The target was bacterial cyclic pyranopterin monophosphate synthase 3: MNDHDGVLTHLDEQGAARMVDVSAKAVTLRRARASGAVLMKPSTLDMICHGTAAKGDVIATARIAGIMAAKRTGELIPLCHPLGIEAVTVTLEPQGADRLSIAATVTTVARTGVEMEALTAVTVTALTVYDMCKAVDRAMTITDIRLDEKSGGRSGHYRRHDADVKPSDGGSTEDGC

The starting design was a 63-residue minibinder: MKYYAKELLDEIIAQKGDGIVSSKDIERLIIEKNGGKPIEPFTKPPLYDEKEKKWYIDVEEKQ

Predicted structure:
């Protein structure tokens, strides 16, 4: 799908999303997806996924921290203005034996894109994982923080090196913890 | 107001059934638990409750 008309409908703007100027709202809907990872010992990843970390549920805590950070990106990034965020979603999933993959998707209706909000969500999620687990794995490495996709702006659609079209035949796994 | 992070997420996941939790879902659930009163934006990172051994968020009612 090359248009985002359906996204406004799914973003719960009941009366406003379906009002007279639907095409203008569809053009101004902004979406960005970013990803990153934390590399760690297999035993650390196992502890995180089975919920046996000494300081409680790493996945739940890191997810919420990233969501909250996306909403405060304008306070952290000097050229980024505060935006009314429509939605932030953060996922954390094991990938192989030693990698916790993180992804964030942010949507808003605004004049500017939300790529910085998505990147901030991923970054703070990763930092939270590190902070909660550093007592048992100080060598964890936060890596691969990058923008995967953005859409809805004047420049149209951006997608990283066809990476967004690889997953179905490349054997990517989205099994969650 | 104190809301345990995992309990919020688990409740939302049970309600939606698809495993996807957005910031809007979290805000809606907290507003519902607060008698429908609006809330301030989240002002603090999650904190640890040593007595309950649980992480929580501290949310303020909108003035």

The site centred on a target helix running through A60, I64, M68 and K71, flanked by a loop carrying D57 and a strand around V88. Every structure here was computed, and every outcome was inferred from those models without any measurement.

Trial 1 combined K6→R and S22→T. Binder K6, in the first helix, packed against target D57 and A60 and formed a salt bridge with D57, while loop residue S22 grazed target A87, V88 and T89. After these substitutions, the binder was predicted to hold the target far more loosely than the starting design did. No reliable pose emerged. Arginine keeps the charge but alters its geometry, and threonine adds a branch; either might have been responsible.

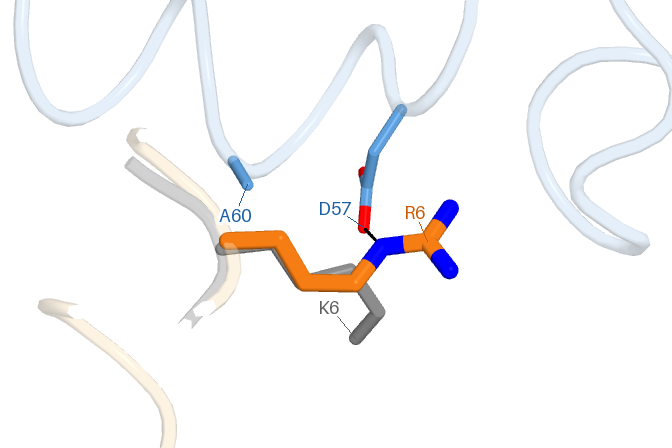
K6→R beside target D57 and A60, with the old side chain gray, the new one orange and target residues blue. Only one of the repeated predictions is pictured each time, with dashes for its possible hydrogen bonds; the text goes by what most predictions agree on, which may be fewer bonds.

Trial 2 made S23→A in the binder's second helix, where serine hydrogen-bonded to the backbone of target V88 through both its main chain and its hydroxyl. The prediction marked this as strongly affinity-reducing. The binder could not be placed confidently, probably because alanine lacks the hydroxyl that helped fix it against the strand.

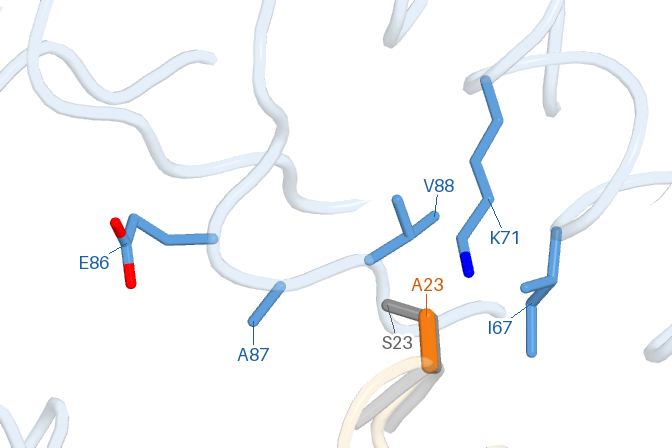
S23→A laid onto the earlier design's pose, near target E86, A87 and V88.

Trial 3 paired V21→I and K44→R in the binder's loops. V21 lightly touched target R63, I67, V88 and T89, and K44 brushed target M68. The pair left predicted binding essentially unchanged and was not kept. I21 traded target I67 for V90 and R44 still brushed M68, suggesting that these marginal contacts tolerated conservative changes.

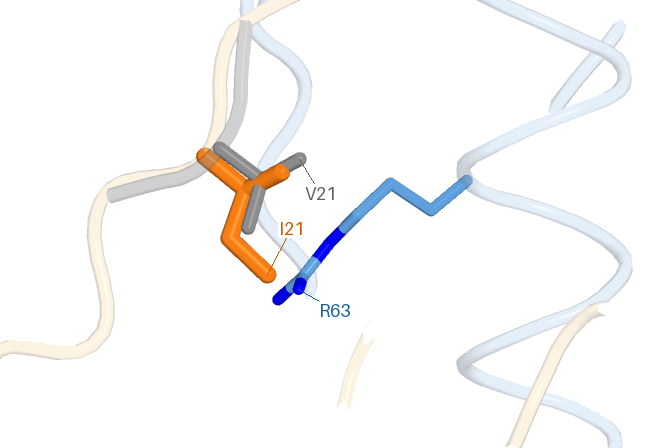
V21→I beside target R63.

Trial 4 introduced P46→H at a binder loop proline that rested on target T61 and A65. The variant was expected to lose much of its affinity. It had no dependable pose, and a larger, polar ring may have fitted poorly where compact proline had met the helix.

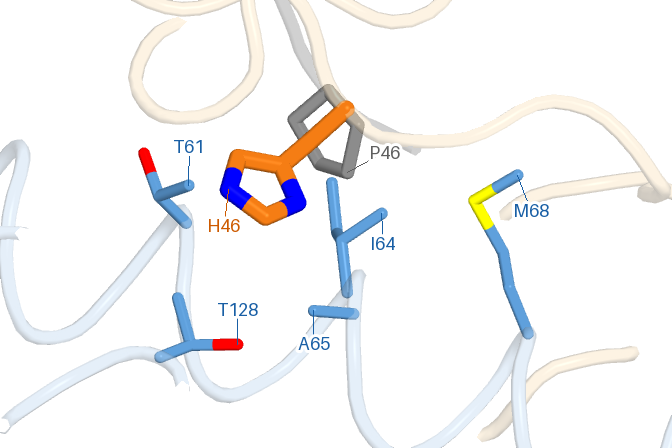
P46→H with target T61, I64, A65 and M68.

Trial 5 made I26→V in the binder's second helix, where isoleucine just reached target I64 and I67. Predicted affinity was compromised. The placement became uncertain, so the missing methyl group may have supported hydrophobic packing, at the interface or within the binder, more than those light contacts suggested.

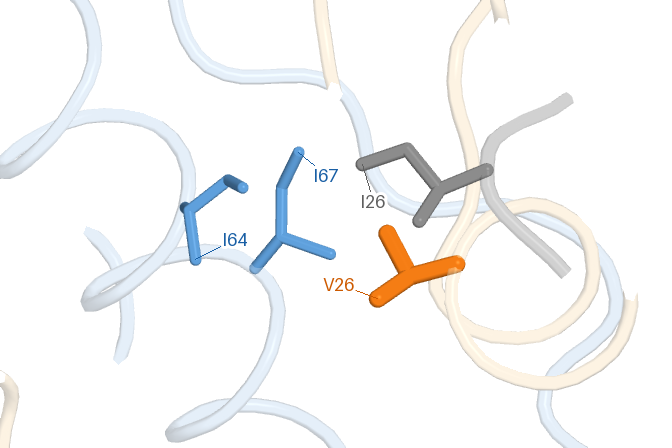
I26→V beside target I64 and I67.

Trial 6 tried L9→Y in the binder's first helix, where leucine lay against target A60, R63 and I64. With tyrosine introduced, the modelled complex was far weaker. No convincing arrangement remained, plausibly because a long aromatic side chain could not fit between the helices.

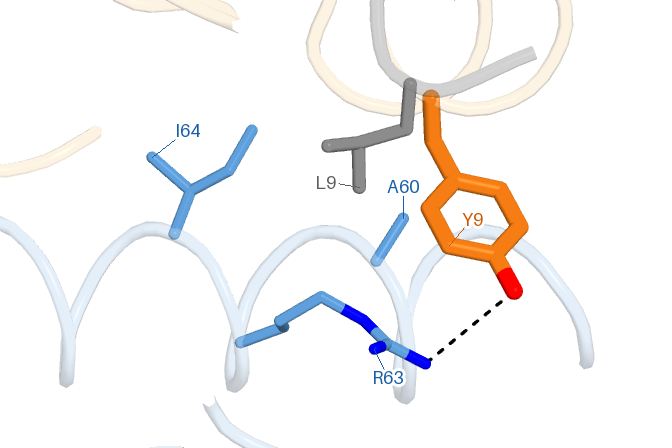
L9→Y against target A60, R63 and I64.

Trial 7 combined S23→A with P46→L, replacing the serine bonded to target V88 and the proline seated on target T61 and A65. The binder's predicted grip was much looser than that of the starting design, still the best so far. Its pose was unresolved. S23→A had already been very costly alone, so this said little about leucine.

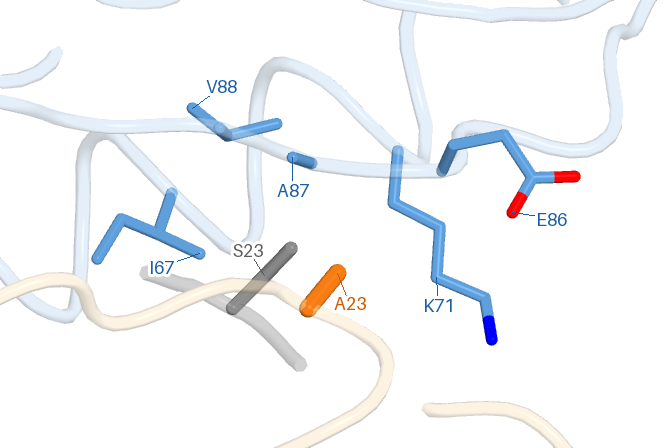
S23→A with target I67, K71 and V88.

Trial 8 brought together F42→D and I57→F. Binder loop residue F42 leaned on target M68, and binder I57, in the third strand, skimmed target I64 and M68. The pair was computed to reduce affinity, and it gave no trustworthy pose. Putting a charge against methionine or crowding the neighbouring surface with a ring could each explain that.

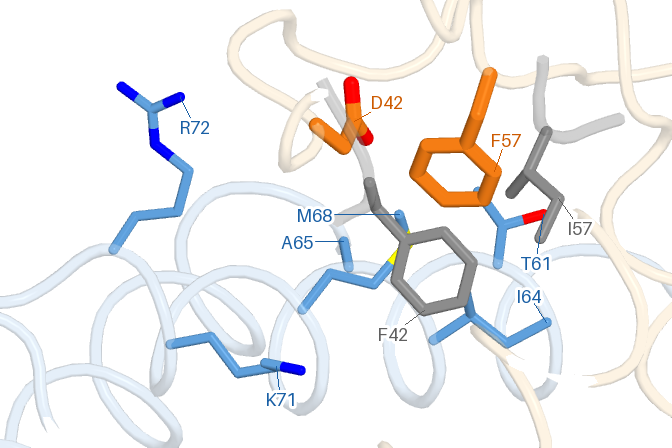
I57→F and F42→D near target I64, M68, K71 and R72.

Trial 9 made K6→M alone, at the lysine that paired with target D57 and touched A60. This hurt predicted binding badly. The binder had no settled position, and since methionine offers similar length without the charge, the lost salt bridge was the likely cause.

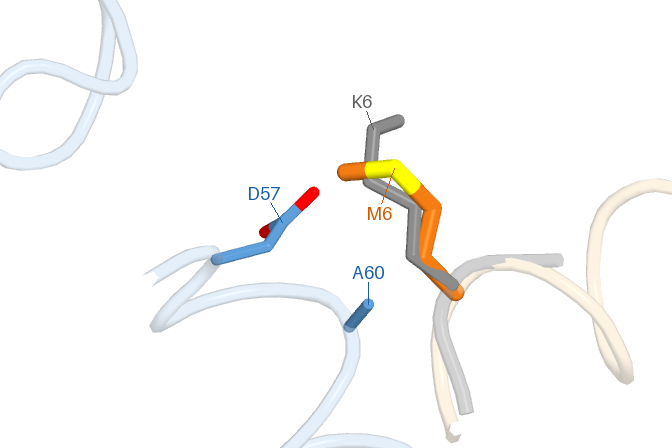
K6→M beside target D57 and A60.

Trial 10 tested F42→I at the ring that lay on target M68. The variant was expected to keep roughly the affinity of the best design so far, and was not carried forward. Isoleucine also packed against M68, suggesting that this contact needed hydrophobic bulk more than aromaticity.

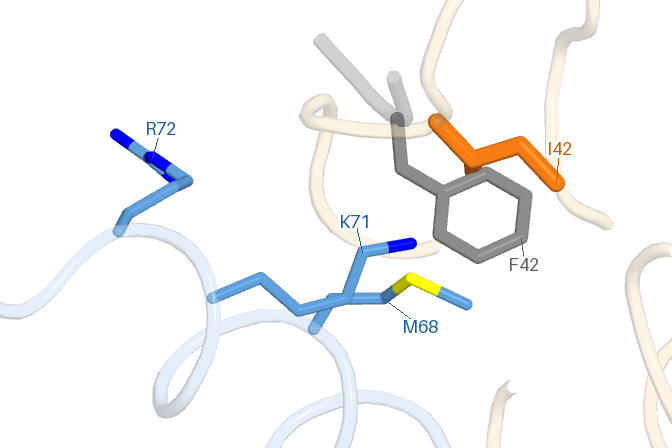
F42→I with target M68, K71 and R72.

Trial 11 made S23→F at the serine hydrogen-bonded to target V88. Computed affinity was severely compromised, and no clear docking emerged. Like alanine, phenylalanine cannot supply the hydroxyl bond, and its bulk may also have kept the backbones apart.

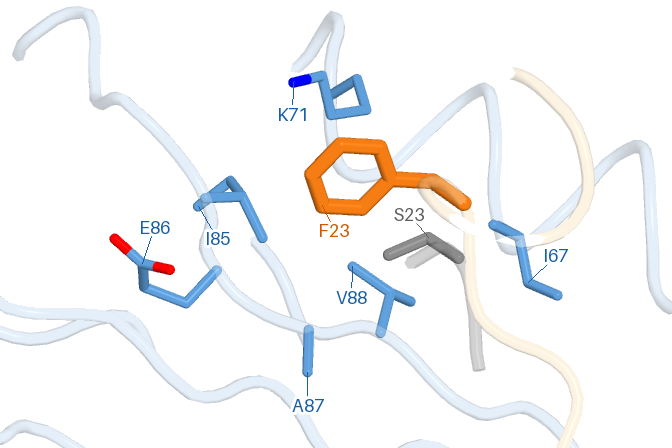
S23→F near target I85, E86, A87 and V88.

Trial 12 combined S22→T and T43→N in the binder's loops. S22 sat lightly against target A87, V88 and T89, and T43 just reached target R72. With both introduced, the predicted complex was weaker. The pose was uncertain, and those faint contacts did not explain the loss. Threonine at position 22 was shared with trial 1, but neither trial isolated it.

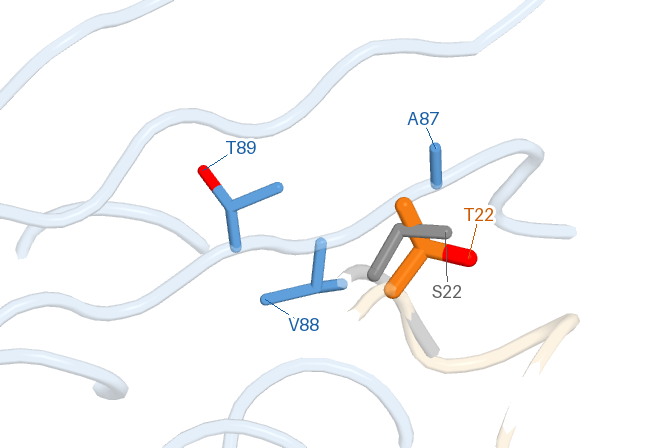
S22→T beside target A87, V88 and T89.

Trial 13 made P41→D at a binder loop position with no consistent target contact. Afterwards the binder was predicted to hold on more tightly, and this became the best design so far. D41 formed a salt bridge with target K71, while binder E27 lost its own bridge to that lysine. The loop may have offered a better position for the negative charge, although removing proline could also have relaxed the backbone.

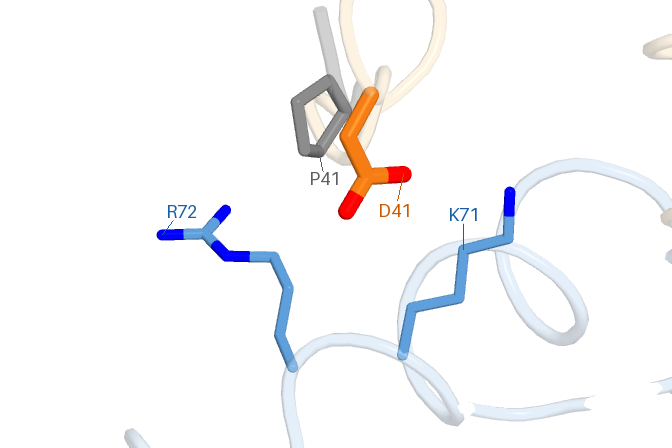
P41→D with target K71 and R72.

Trial 14 added I20→L and P46→V to the D41 design. Binder loop residue I20 packed against target T89, and P46 against target T61, I64 and A65. The pair was modelled as strongly affinity-reducing and was dropped. L20 only grazed target T91, and V46 kept I64 and A65 but lost T61. Binder G19 gained a backbone hydrogen bond to target R63, and binder K24 packed against target E86. These gains apparently could not offset the lost packing, though the cost could not be assigned to either substitution.

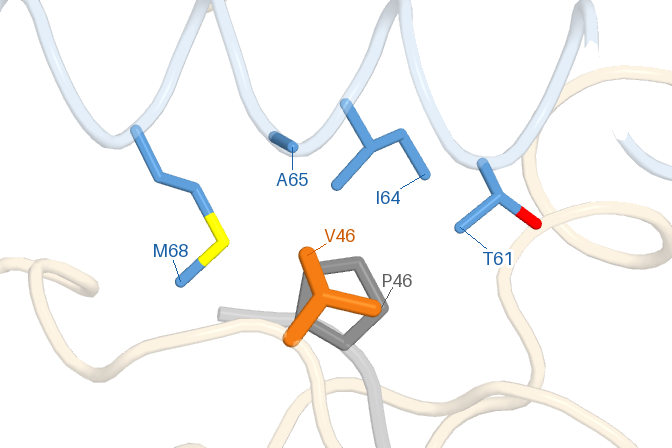
P46→V against target T61, I64, A65 and M68.

Trial 15 tried A5→V in the binder's first helix, where alanine brushed target I64. It made no real difference to predicted binding and was not retained. Valine packed against target A60 and I64, so there seemed to be room for a small branched group, with little to gain from it.

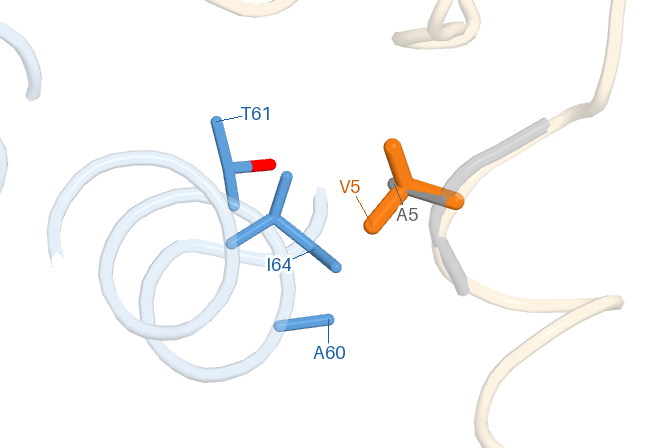
A5→V beside target A60, T61 and I64.

Trial 16 combined L9→V and G19→K. Binder L9 lay against target A60, R63 and I64, while loop residue G19 had no lasting target contact. The variant was predicted to gain a great deal of affinity and became the best design so far. V9 kept the same partners, and K19 packed against target G176 and hydrogen-bonded to its backbone. Elsewhere, binder V21 settled against target R63, binder K24 packed against target E86, and the backbone of binder F42 bonded to target K71. The smaller valine may have allowed closer seating while lysine added an attachment point, but their contributions were not separated. G176 lies in the target's possibly mobile C-terminal tail, so I would treat that contact cautiously.

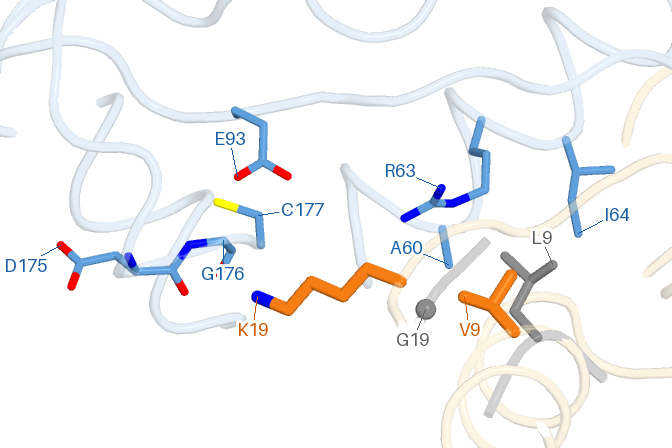
L9→V and G19→K with target A60, R63, I64, E93 and G176.

Trial 17 made K44→F on the design now carrying V9, K19 and D41, at a loop lysine that only skimmed target M68. Predicted affinity was compromised. F44 packed against target M68, A69 and R72, and binder P46 also reached M68. However, target K71 lost its contacts with binder D41, F42 and T43 and paired with binder E27 again, while the F42 backbone bonded to target R72. Accommodating the ring probably drew the loop out of a more favourable arrangement.

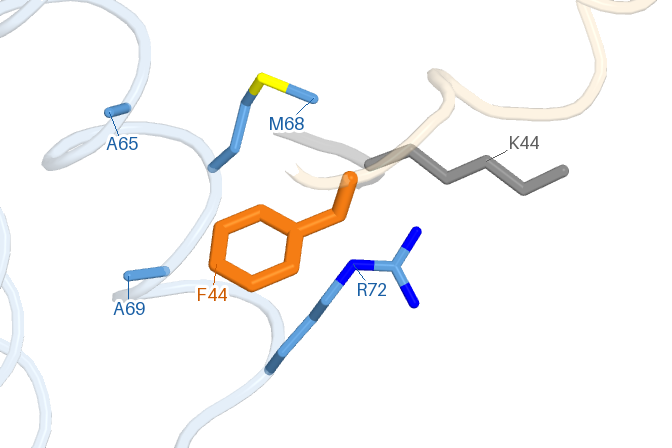
K44→F near target A65, M68, A69 and R72.

Trial 18 tested F42→Y, where phenylalanine rested on target M68 and bonded through its backbone to target K71. With tyrosine in place, the modelled complex was about as tight as before, and the substitution was not kept. Both interactions survived, and binder Y48 gained packing against target K55. As with isoleucine, preserving a hydrophobic surface against M68 seemed sufficient.

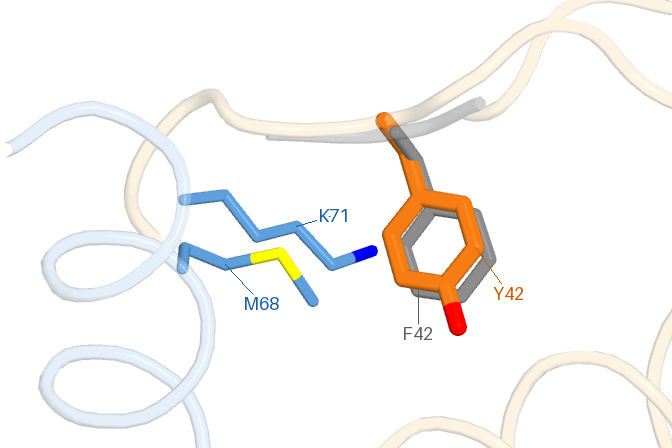
F42→Y beside target M68 and K71.

Trial 19 made A5→R, at an alanine then lightly touching target A60 and I64. The binder was predicted to hold on far more loosely than the best design so far. It could not be positioned reliably. A space that had accepted valine was probably too confined or too nonpolar for a long, charged side chain.

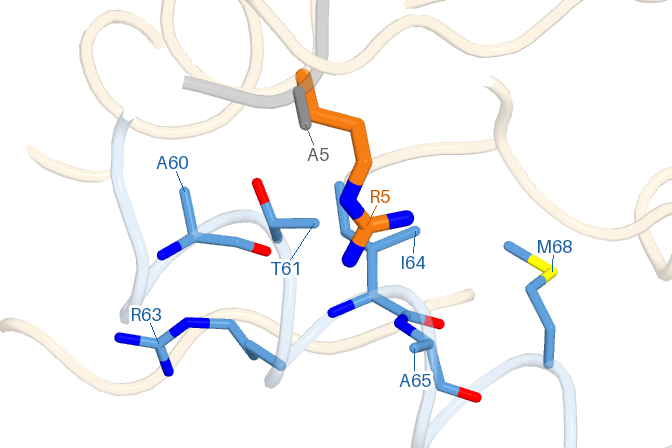
A5→R laid onto the earlier design's pose, near target A60, T61, R63 and I64.

The best design overall came from trial 16 and carried L9→V, G19→K and P41→D: MKYYAKELVDEIIAQKGDKIVSSKDIERLIIEKNGGKPIEDFTKPPLYDEKEKKWYIDVEEKQ

It was predicted to bind far better than the starting design, with a confidently modelled interface.

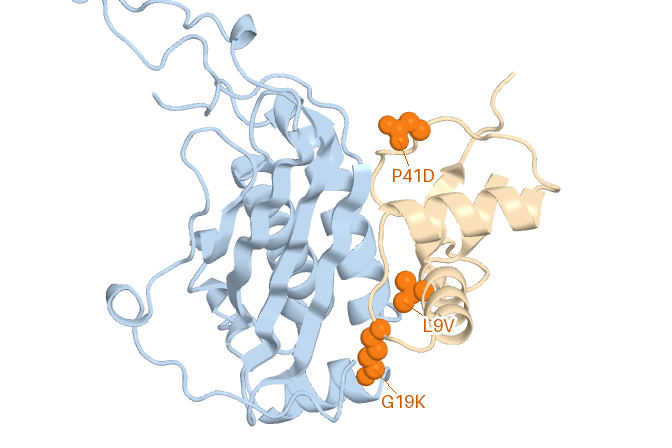
The whole final complex, with the target pale blue, the binder pale orange and side chains that differ from the start as orange spheres.

Against this target, the predictions favoured compact, nonpolar side chains along the central helix: alanine or valine at binder position 5, valine at 9 (tested only together with K19), isoleucine at 26 and proline at 46. Position 42 accepted phenylalanine, isoleucine or tyrosine against target M68. Binder W55, never varied, packed against target T61 and M132 and bonded to the backbone of target K55.

Around that core, they favoured well-placed polar groups: lysine at binder position 6 for target D57, serine at 23 for the backbone of target V88, aspartate at 41 for target K71 and, less certainly, lysine at 19 for the target's tail. Binder I20 against target T89, and T43 against target K71 and R72, also looked worth keeping, though neither was changed alone. The predictions argued against removing the charge at 6 or the hydroxyl at 23, putting bulky residues at 5, 9, 23 or 46, and adding hydrophobic contact at 44 at the expense of the interactions around target K71.